Substitutions in a nanobody against the UPF0235 protein DRG58_00205

The surface that the nanobody covered on its target, the bacterial UPF0235 protein DRG58_00205, was made of two pieces: short strands and a proline-containing loop near the N terminus, and the start of a helix near the C terminus. Every structure and binding effect described here was computed, and none was measured.

Target sequence: MSFFQPSPTGYLLKLKIVPGASQTQVAEVYGDQLKIRVAAPPQRGAANEALLAFLAQRLGISKSGLRLKSGGRDRAKVVEVLDSSPELAARLQALAPKDGK

Starting nanobody: DVQLVESGGGSVQAGGSLRLSCAASGKISANYPYGWFRQAPGKEREGVAAGSELFNITYYADSVKGRFTVSLDNAENTVYLQMNSLKPEDTALYYCAANDGVYGGLLRPSGYDYWGQGTQVTVSS

Computed backbone of the complex, before any changes:
């Protein structure tokens, strides 16, 4: 199961947020979602900003290349990456744990 | 490798319909995206329609939504573009595109490695 798919302009990422962590990090792939532990509780966009900053850092892109498409207040989120390169697809695959299925 | 050959182009009056076909010599996998592009004289090639069965997605340019339908016939290894309610601004050389892998940017030319030679569509007013 893949947590990302192609879109007209790049890729869409399907994410599940686990709040209350001590640091933001990838946990696992579960079904078609990438679980991410977020260091802040979800309130007034703080968790969303932490998530986008984390993804930008891990993918080696600016935050302006990321757009929250859905799940603003929900733990299930969809993020668009506005880079269509095959190199980005490789970085996306590398987000998942090596033994993940 | 994949070779793509478009057919079904021609001349039609505004309001008419055409169906384009794109026959592939290699297998177009239902897992990999396929698309239609067009290029009018003096303009850049633009994405028209794209799809993939694996992801259960189809995308259309805003200018063709509701008028064009893209589909794949796996048994015939053929991609179709049904074009209804044609307008003069749809006049262009139409290209089929496909991959043998998953890329992002389904309506961007940079998202595809394999291309056909194109088939001309001319819509008169």
């Amino acid at each position: 199961m893949s947590f990302f798919q192609p879109s007209p302009t790049g890729y869409l990422l399907k994410l599940k947020i686990v709040p209350g962590a001590s640091q933001t990090q990838v946990a696992e792939v579960y079904g078609d979602q990438l679980k991410i532990r977020v260091a802040a509780p979800p309130q007034r966009g703080a968790a969303n900003e932490a998530l986008l900053a984390f993804l930008a850092q891990r993918l080696g892109i600016s935050k302006s290349g990321l757009r929250l498409k859905s799940g603003g207040r929900d733990r299930a989120k969809v993020v668009e990456v506005l880079d269509s390169s095959p190199e980005l697809a490789a970085r996306l695959q590398a987000l998942a744990p090596k033994d993940g299925k | 490798d994949v070779q793509l050959v478009e057919s079904g182009g021609g001349s039609v009056q505004a309001g008419g319909s055409l169906r384009l076909s794109c026959a592939a010599s290699g297998k177009i996998s239902a897992n990999y995206p396929y698309g239609w592009f067009r290029q009018a004289p003096g303009k850049e090639r633009e994405g028209v329609a794209a799809g993939s069965e694996l992801f259960n997605i189809t995308y259309y340019a805003d200018s063709v939504k509701g008028r064009f339908t893209v589909s794949l016939d796996n048994a015939e290894n053929t991609v179709y573009l049904q074009m209804n309610s044609l307008k003069p601004e749809d006049t262009a050389l139409y290209y089929c595109a496909a991959n043998d892998g998953v890329y992002g940017g389904l309506l961007r030319p940079s998202g595809y490695d394999y291309w056909g030679q194109g088939t001309q569509v001319t819509v008169s007013s």

Residues are numbered sequentially along each chain, without an antibody numbering scheme. In the starting model, binder F55 and Y59 of CDR2 lay against target residues Q5 to P8. The binder's CDR3, from V102 to R108, ran along target P6 to Y11 and reached target P86. Each trial was made on the best design so far, called the reference, and compared with it. All substitutions were in the binder.

Trial 1. Following P33->S in CDR1, the complex showed improved predicted binding. Neither the proline nor the serine kept a steady hold on the target, so the contacts did not explain the gain. Removing the proline ring may have let the neighbouring loops settle differently. S33 was carried forward.

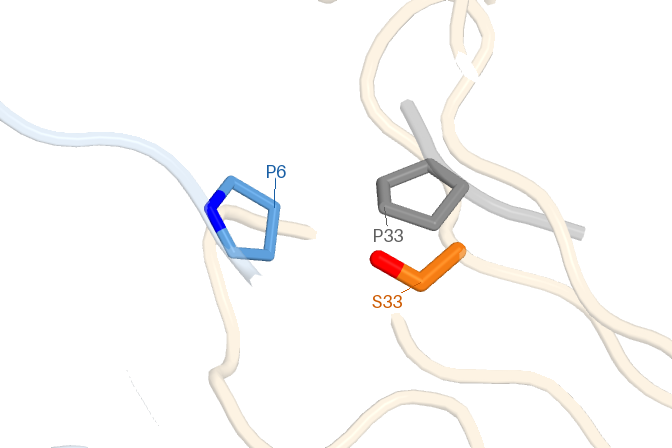
P33->S near target P6, with the old side chain in gray, the new one in orange and target residues in blue. In every panel, a dashed line is a polar contact in that particular model; the text goes by what most predictions agree on, which may be fewer bonds.

Trial 2. The F55->L variant, altered in CDR2, seemed to have lower predicted affinity than the reference. The phenylalanine had rested against target Q5 and P6, whereas leucine kept only P6. A flat aromatic ring probably covered this stretch of strand better than a smaller, branched side chain could. F55 stayed.

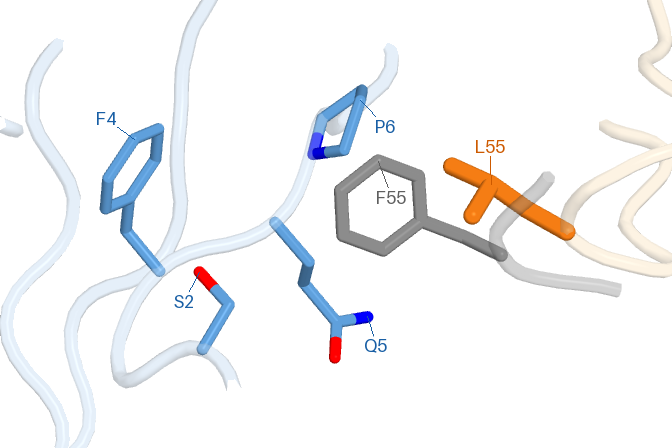
F55->L with target S2, F4, Q5 and P6.

Trial 3. The model estimated that V102->I in CDR3 boosted binding. In the reference, the valine only grazed target P6, Y11 and A89, while isoleucine sat properly against A89 in the helix. Its extra carbon appeared to close the gap to the small, nonpolar alanine side chain. I102 entered the reference.

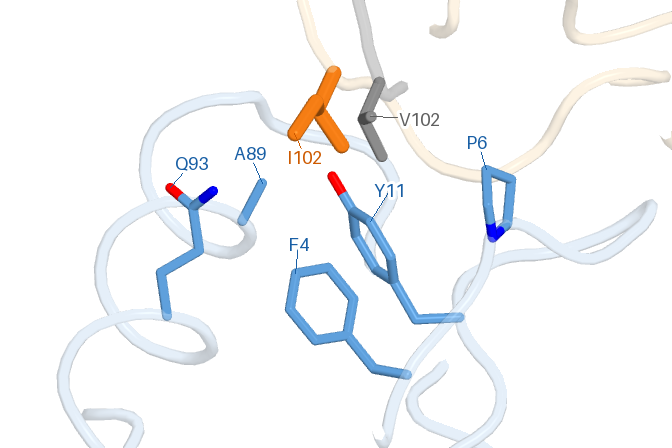
V102->I with target F4, P6, Y11, A89 and Q93.

Trial 4. After G104->I in CDR3, predicted binding was severely impaired, and the variant could not be placed reliably on the target. The glycine had used its backbone to hydrogen-bond with target Y11 and with the main chain of target S84. Such a close approach likely left no room for a bulky side chain, or needed a backbone shape that isoleucine adopts poorly. G104 was kept.

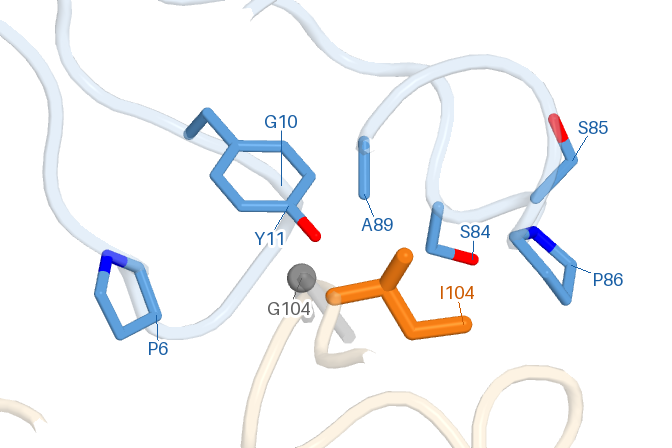
G104->I with target P6, G10, Y11 and S84 to P86, along with A89.

Trial 5. With Y59->H in CDR2, computed affinity was far lower than that of the reference, and no dependable arrangement of the complex emerged. The tyrosine had hydrogen-bonded to target Q5 and the backbone of P6 while lying across P6, S7 and P8. Histidine is aromatic too, but it is shorter and more polar, and presumably could not reproduce that combination of reach and nonpolar cover. Y59 remained.

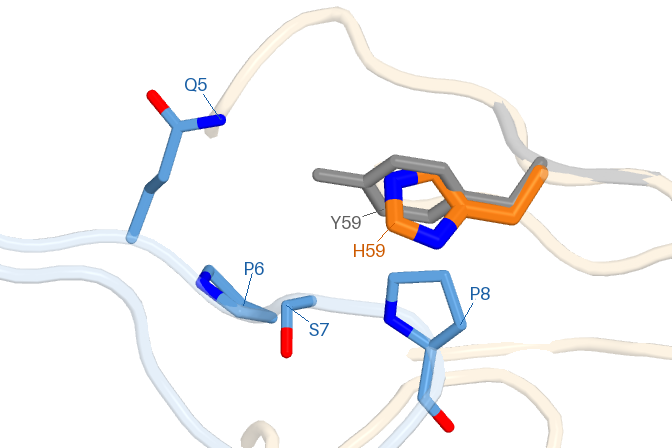
Y59->H, with the variant laid onto the earlier design's pose, beside target Q5, P6, S7 and P8.

Trial 6. By the model's estimate, Y103->V in CDR3 left binding about the same. The tyrosine had leaned on target P86 at the start of the helix, and valine exchanged that for glancing contact with target P6 and Y11. The ring therefore seemed to contribute little that a small side chain could not offset. The reference kept Y103.

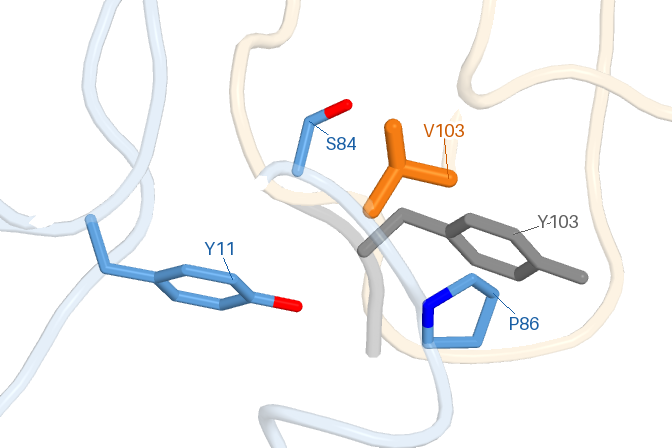
Y103->V with target Y11, S84 and P86.

Trial 7. Following L106->V in CDR3, the complex showed greatly impaired predicted binding, with no trustworthy binding geometry. The leucine side chain had pressed against target P6, and its backbone had hydrogen-bonded with the backbone of target S7 and P8. Valine is shorter and branches next to the main chain, so it may have both fallen short of the proline and disturbed this pairing. L106 was retained.

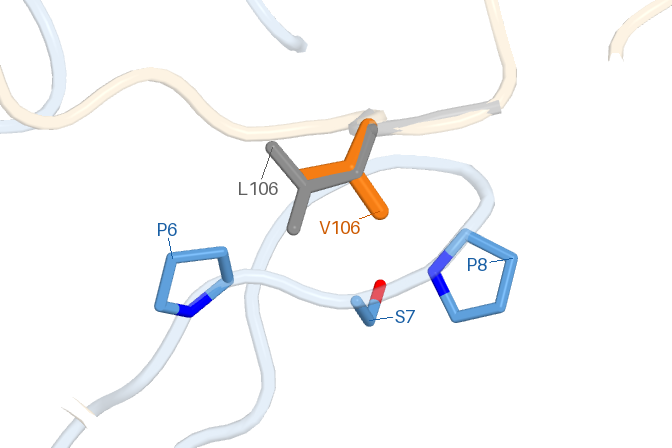
L106->V with target P6, S7 and P8.

Trial 8. The predicted affinity of the Y103->R variant was higher than that of the reference. Arginine preserved the tyrosine's contact with target P86 and added a hydrogen bond to the backbone of target S84, although binder G104 lost its own bond to that residue. A long side chain with a hydrogen-bond donor at its tip plausibly suited this corner, lying along the proline while reaching a main-chain carbonyl. R103 was carried forward.

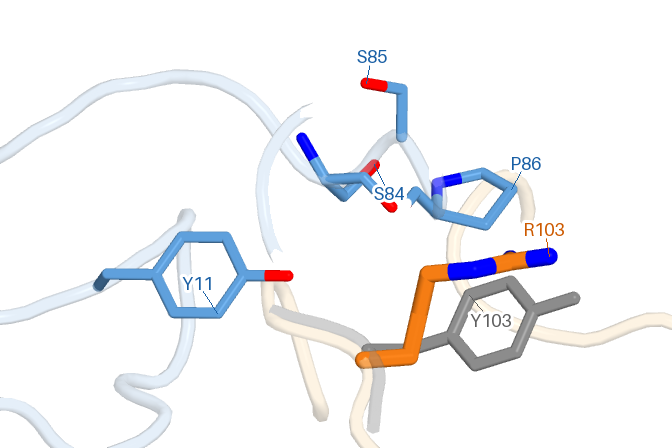
Y103->R with target Y11, S84, S85 and P86.

Trial 9. The model estimated that L107->F in CDR3 made little difference to binding. Both residues lay against target P8 and hydrogen-bonded with it backbone to backbone, suggesting room for either nonpolar side chain. Elsewhere, binder L106 gained contact with target S7, while binder R103 lost its bond to target S84 and binder R108 came away from target T9. These shifts may have cancelled, and they cautioned against placing too much weight on the R103 bond. L107 stayed.

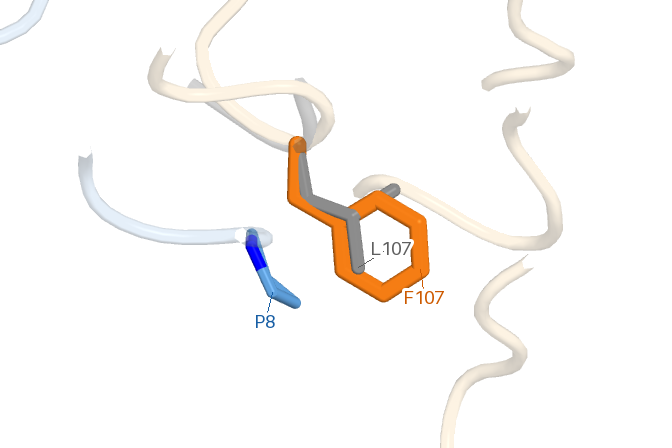
L107->F with target P8.

Trial 10. Following N56->G in CDR2, predicted binding was essentially unchanged. Neither residue made lasting contact with the target, consistent with a position outside the interface even though it followed binder F55. The substitution was not adopted.

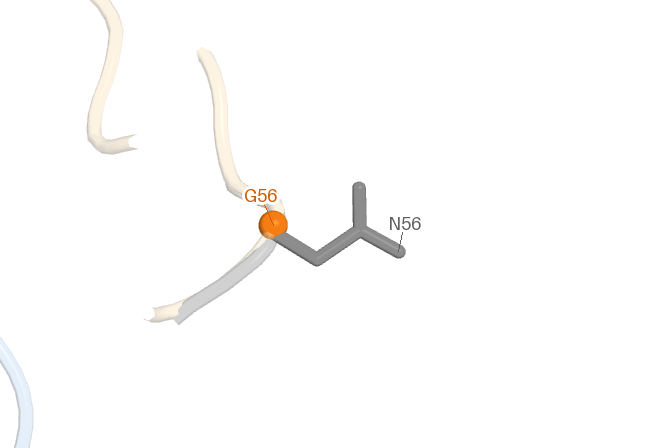
N56->G, with no target residue close enough to be drawn.

Trial 11. A variant combining A30->R and N31->Y in CDR1, T58->K in CDR2 and R108->L in CDR3 had higher computed affinity than the reference. Positions 30, 31 and 58 had no steady contact with the target before or after. At 108, arginine had lain against target T9 and hydrogen-bonded to its backbone, and leucine kept only the packing. That bond thus seemed dispensable in this combination, but the contacts did not account for the gain, and no single substitution could be credited. All four were carried forward.

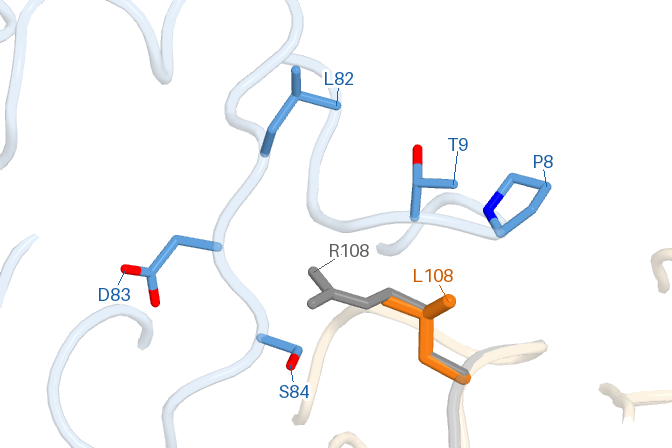
R108->L with target P8, T9, L82, D83 and S84.

Trial 12. The model estimated that G111->S in CDR3 left binding about where it was. The glycine had only brushed target S84, and the serine formed a hydrogen bond with it. However, binder S110 lost its bond to the same residue, and binder R103 lost contact with target S85. The new bond appeared to replace an existing one without adding to the interface. G111 was kept.

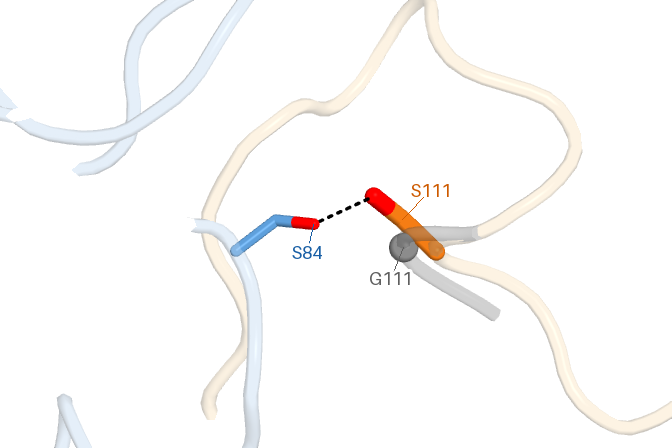
G111->S with target S84.

Trial 13. After I102->A, the complex showed impaired predicted binding. Alanine gave up the isoleucine's contact with target A89 and merely skimmed target Y11, and neighbouring binder R103 no longer rested on target S85. Together with the valine result, this suggested that position 102 needed enough nonpolar length to reach the helix. I102 remained.

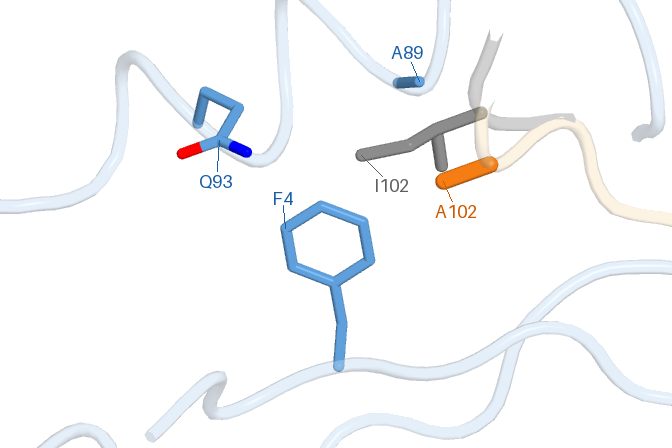
I102->A with target F4, A89 and Q93.

Trial 14. With I102->T, R103->Y, G104->Y and L107->Q together in CDR3, predicted affinity was far below that of the reference, and the model found no convincing placement. The original residues had contacted target A89, S84 to P86, Y11 and P8, respectively. A bulky residue at 104 was a plausible culprit given trial 4, but the variant also removed R103 and made two nonpolar contact residues polar, so the causes could not be separated. None of the four was kept.

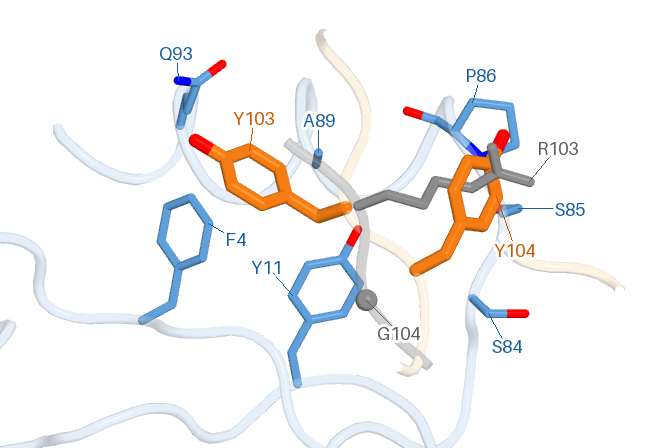
R103->Y and G104->Y, with the variant laid onto the earlier design's pose, beside target F4, Y11, S84, S85, P86, A89 and Q93.

Trial 15. The model estimated that N56->G, now made on the reference from trial 11, did not appreciably change binding. As before, neither asparagine nor glycine engaged the target steadily, and having K58 nearby did not alter the result. N56 stayed.

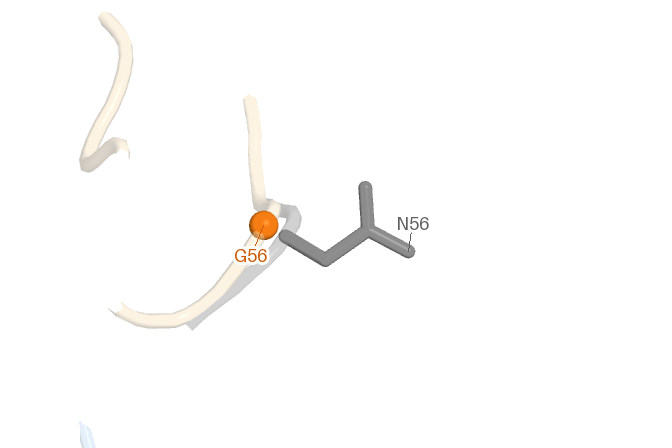
N56->G, with no target residue near enough to appear.

Trial 16. Following Y59->I, the complex showed impaired predicted binding. Isoleucine still lay against target S7 and P8, but it had no hydroxyl to replace the tyrosine's bond to the backbone of target P6. Binder R103 also lost its bond to target S84 and its contact with S85. Since histidine had fared poorly too, the position seemed to need both tyrosine's nonpolar surface and its far-reaching hydroxyl. Y59 was retained.

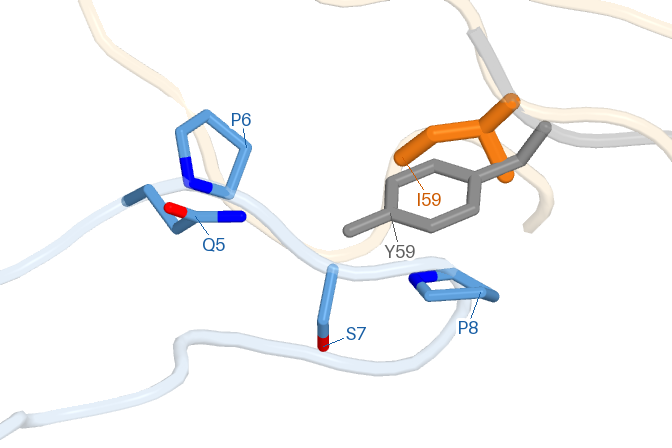
Y59->I with target Q5, P6, S7 and P8.

The best design overall was the reference from trial 11, carrying A30->R, N31->Y, P33->S, T58->K, V102->I, Y103->R and R108->L. It was predicted to bind far better than the starting nanobody, although confidence in its modelled interface was only moderate.

Final nanobody: DVQLVESGGGSVQAGGSLRLSCAASGKISRYYSYGWFRQAPGKEREGVAAGSELFNIKYYADSVKGRFTVSLDNAENTVYLQMNSLKPEDTALYYCAANDGIRGGLLLPSGYDYWGQGTQVTVSS

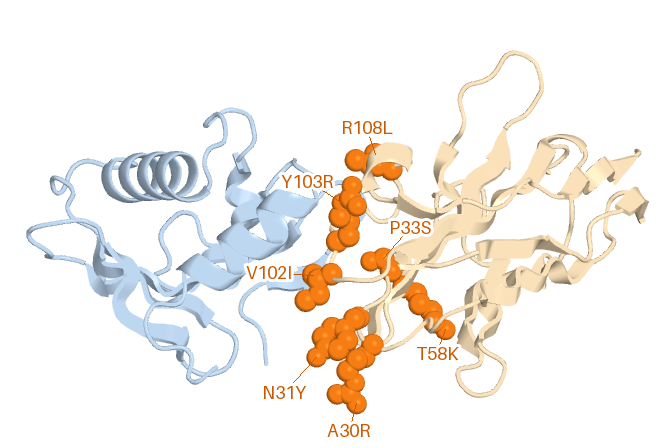
The whole final complex, with the target in pale blue, the binder in pale orange and side chains that differ from the start as orange spheres.

Against this target, the predictions favored a binder that paired backbone with the N-terminal loop and covered its prolines. Binder G105, L106 and L107 made the main-chain bonds to target S7, P8 and G10, and G104 bonded to target Y11. The preferred side chains were phenylalanine at binder 55 over target F4 to P6, tyrosine at 59 along target P6 to P8, and leucine at 106 against target P6. Position 107 accepted leucine or phenylalanine beside target P8, and L108 rested on target T9. On the helix side, the models favored isoleucine at 102 to reach target A89 and arginine at 103 to span target S84 to P86. They argued against bulk at 104, against smaller residues at 55, 59, 102 or 106, and against expecting a gain from a hydrogen bond that displaced another.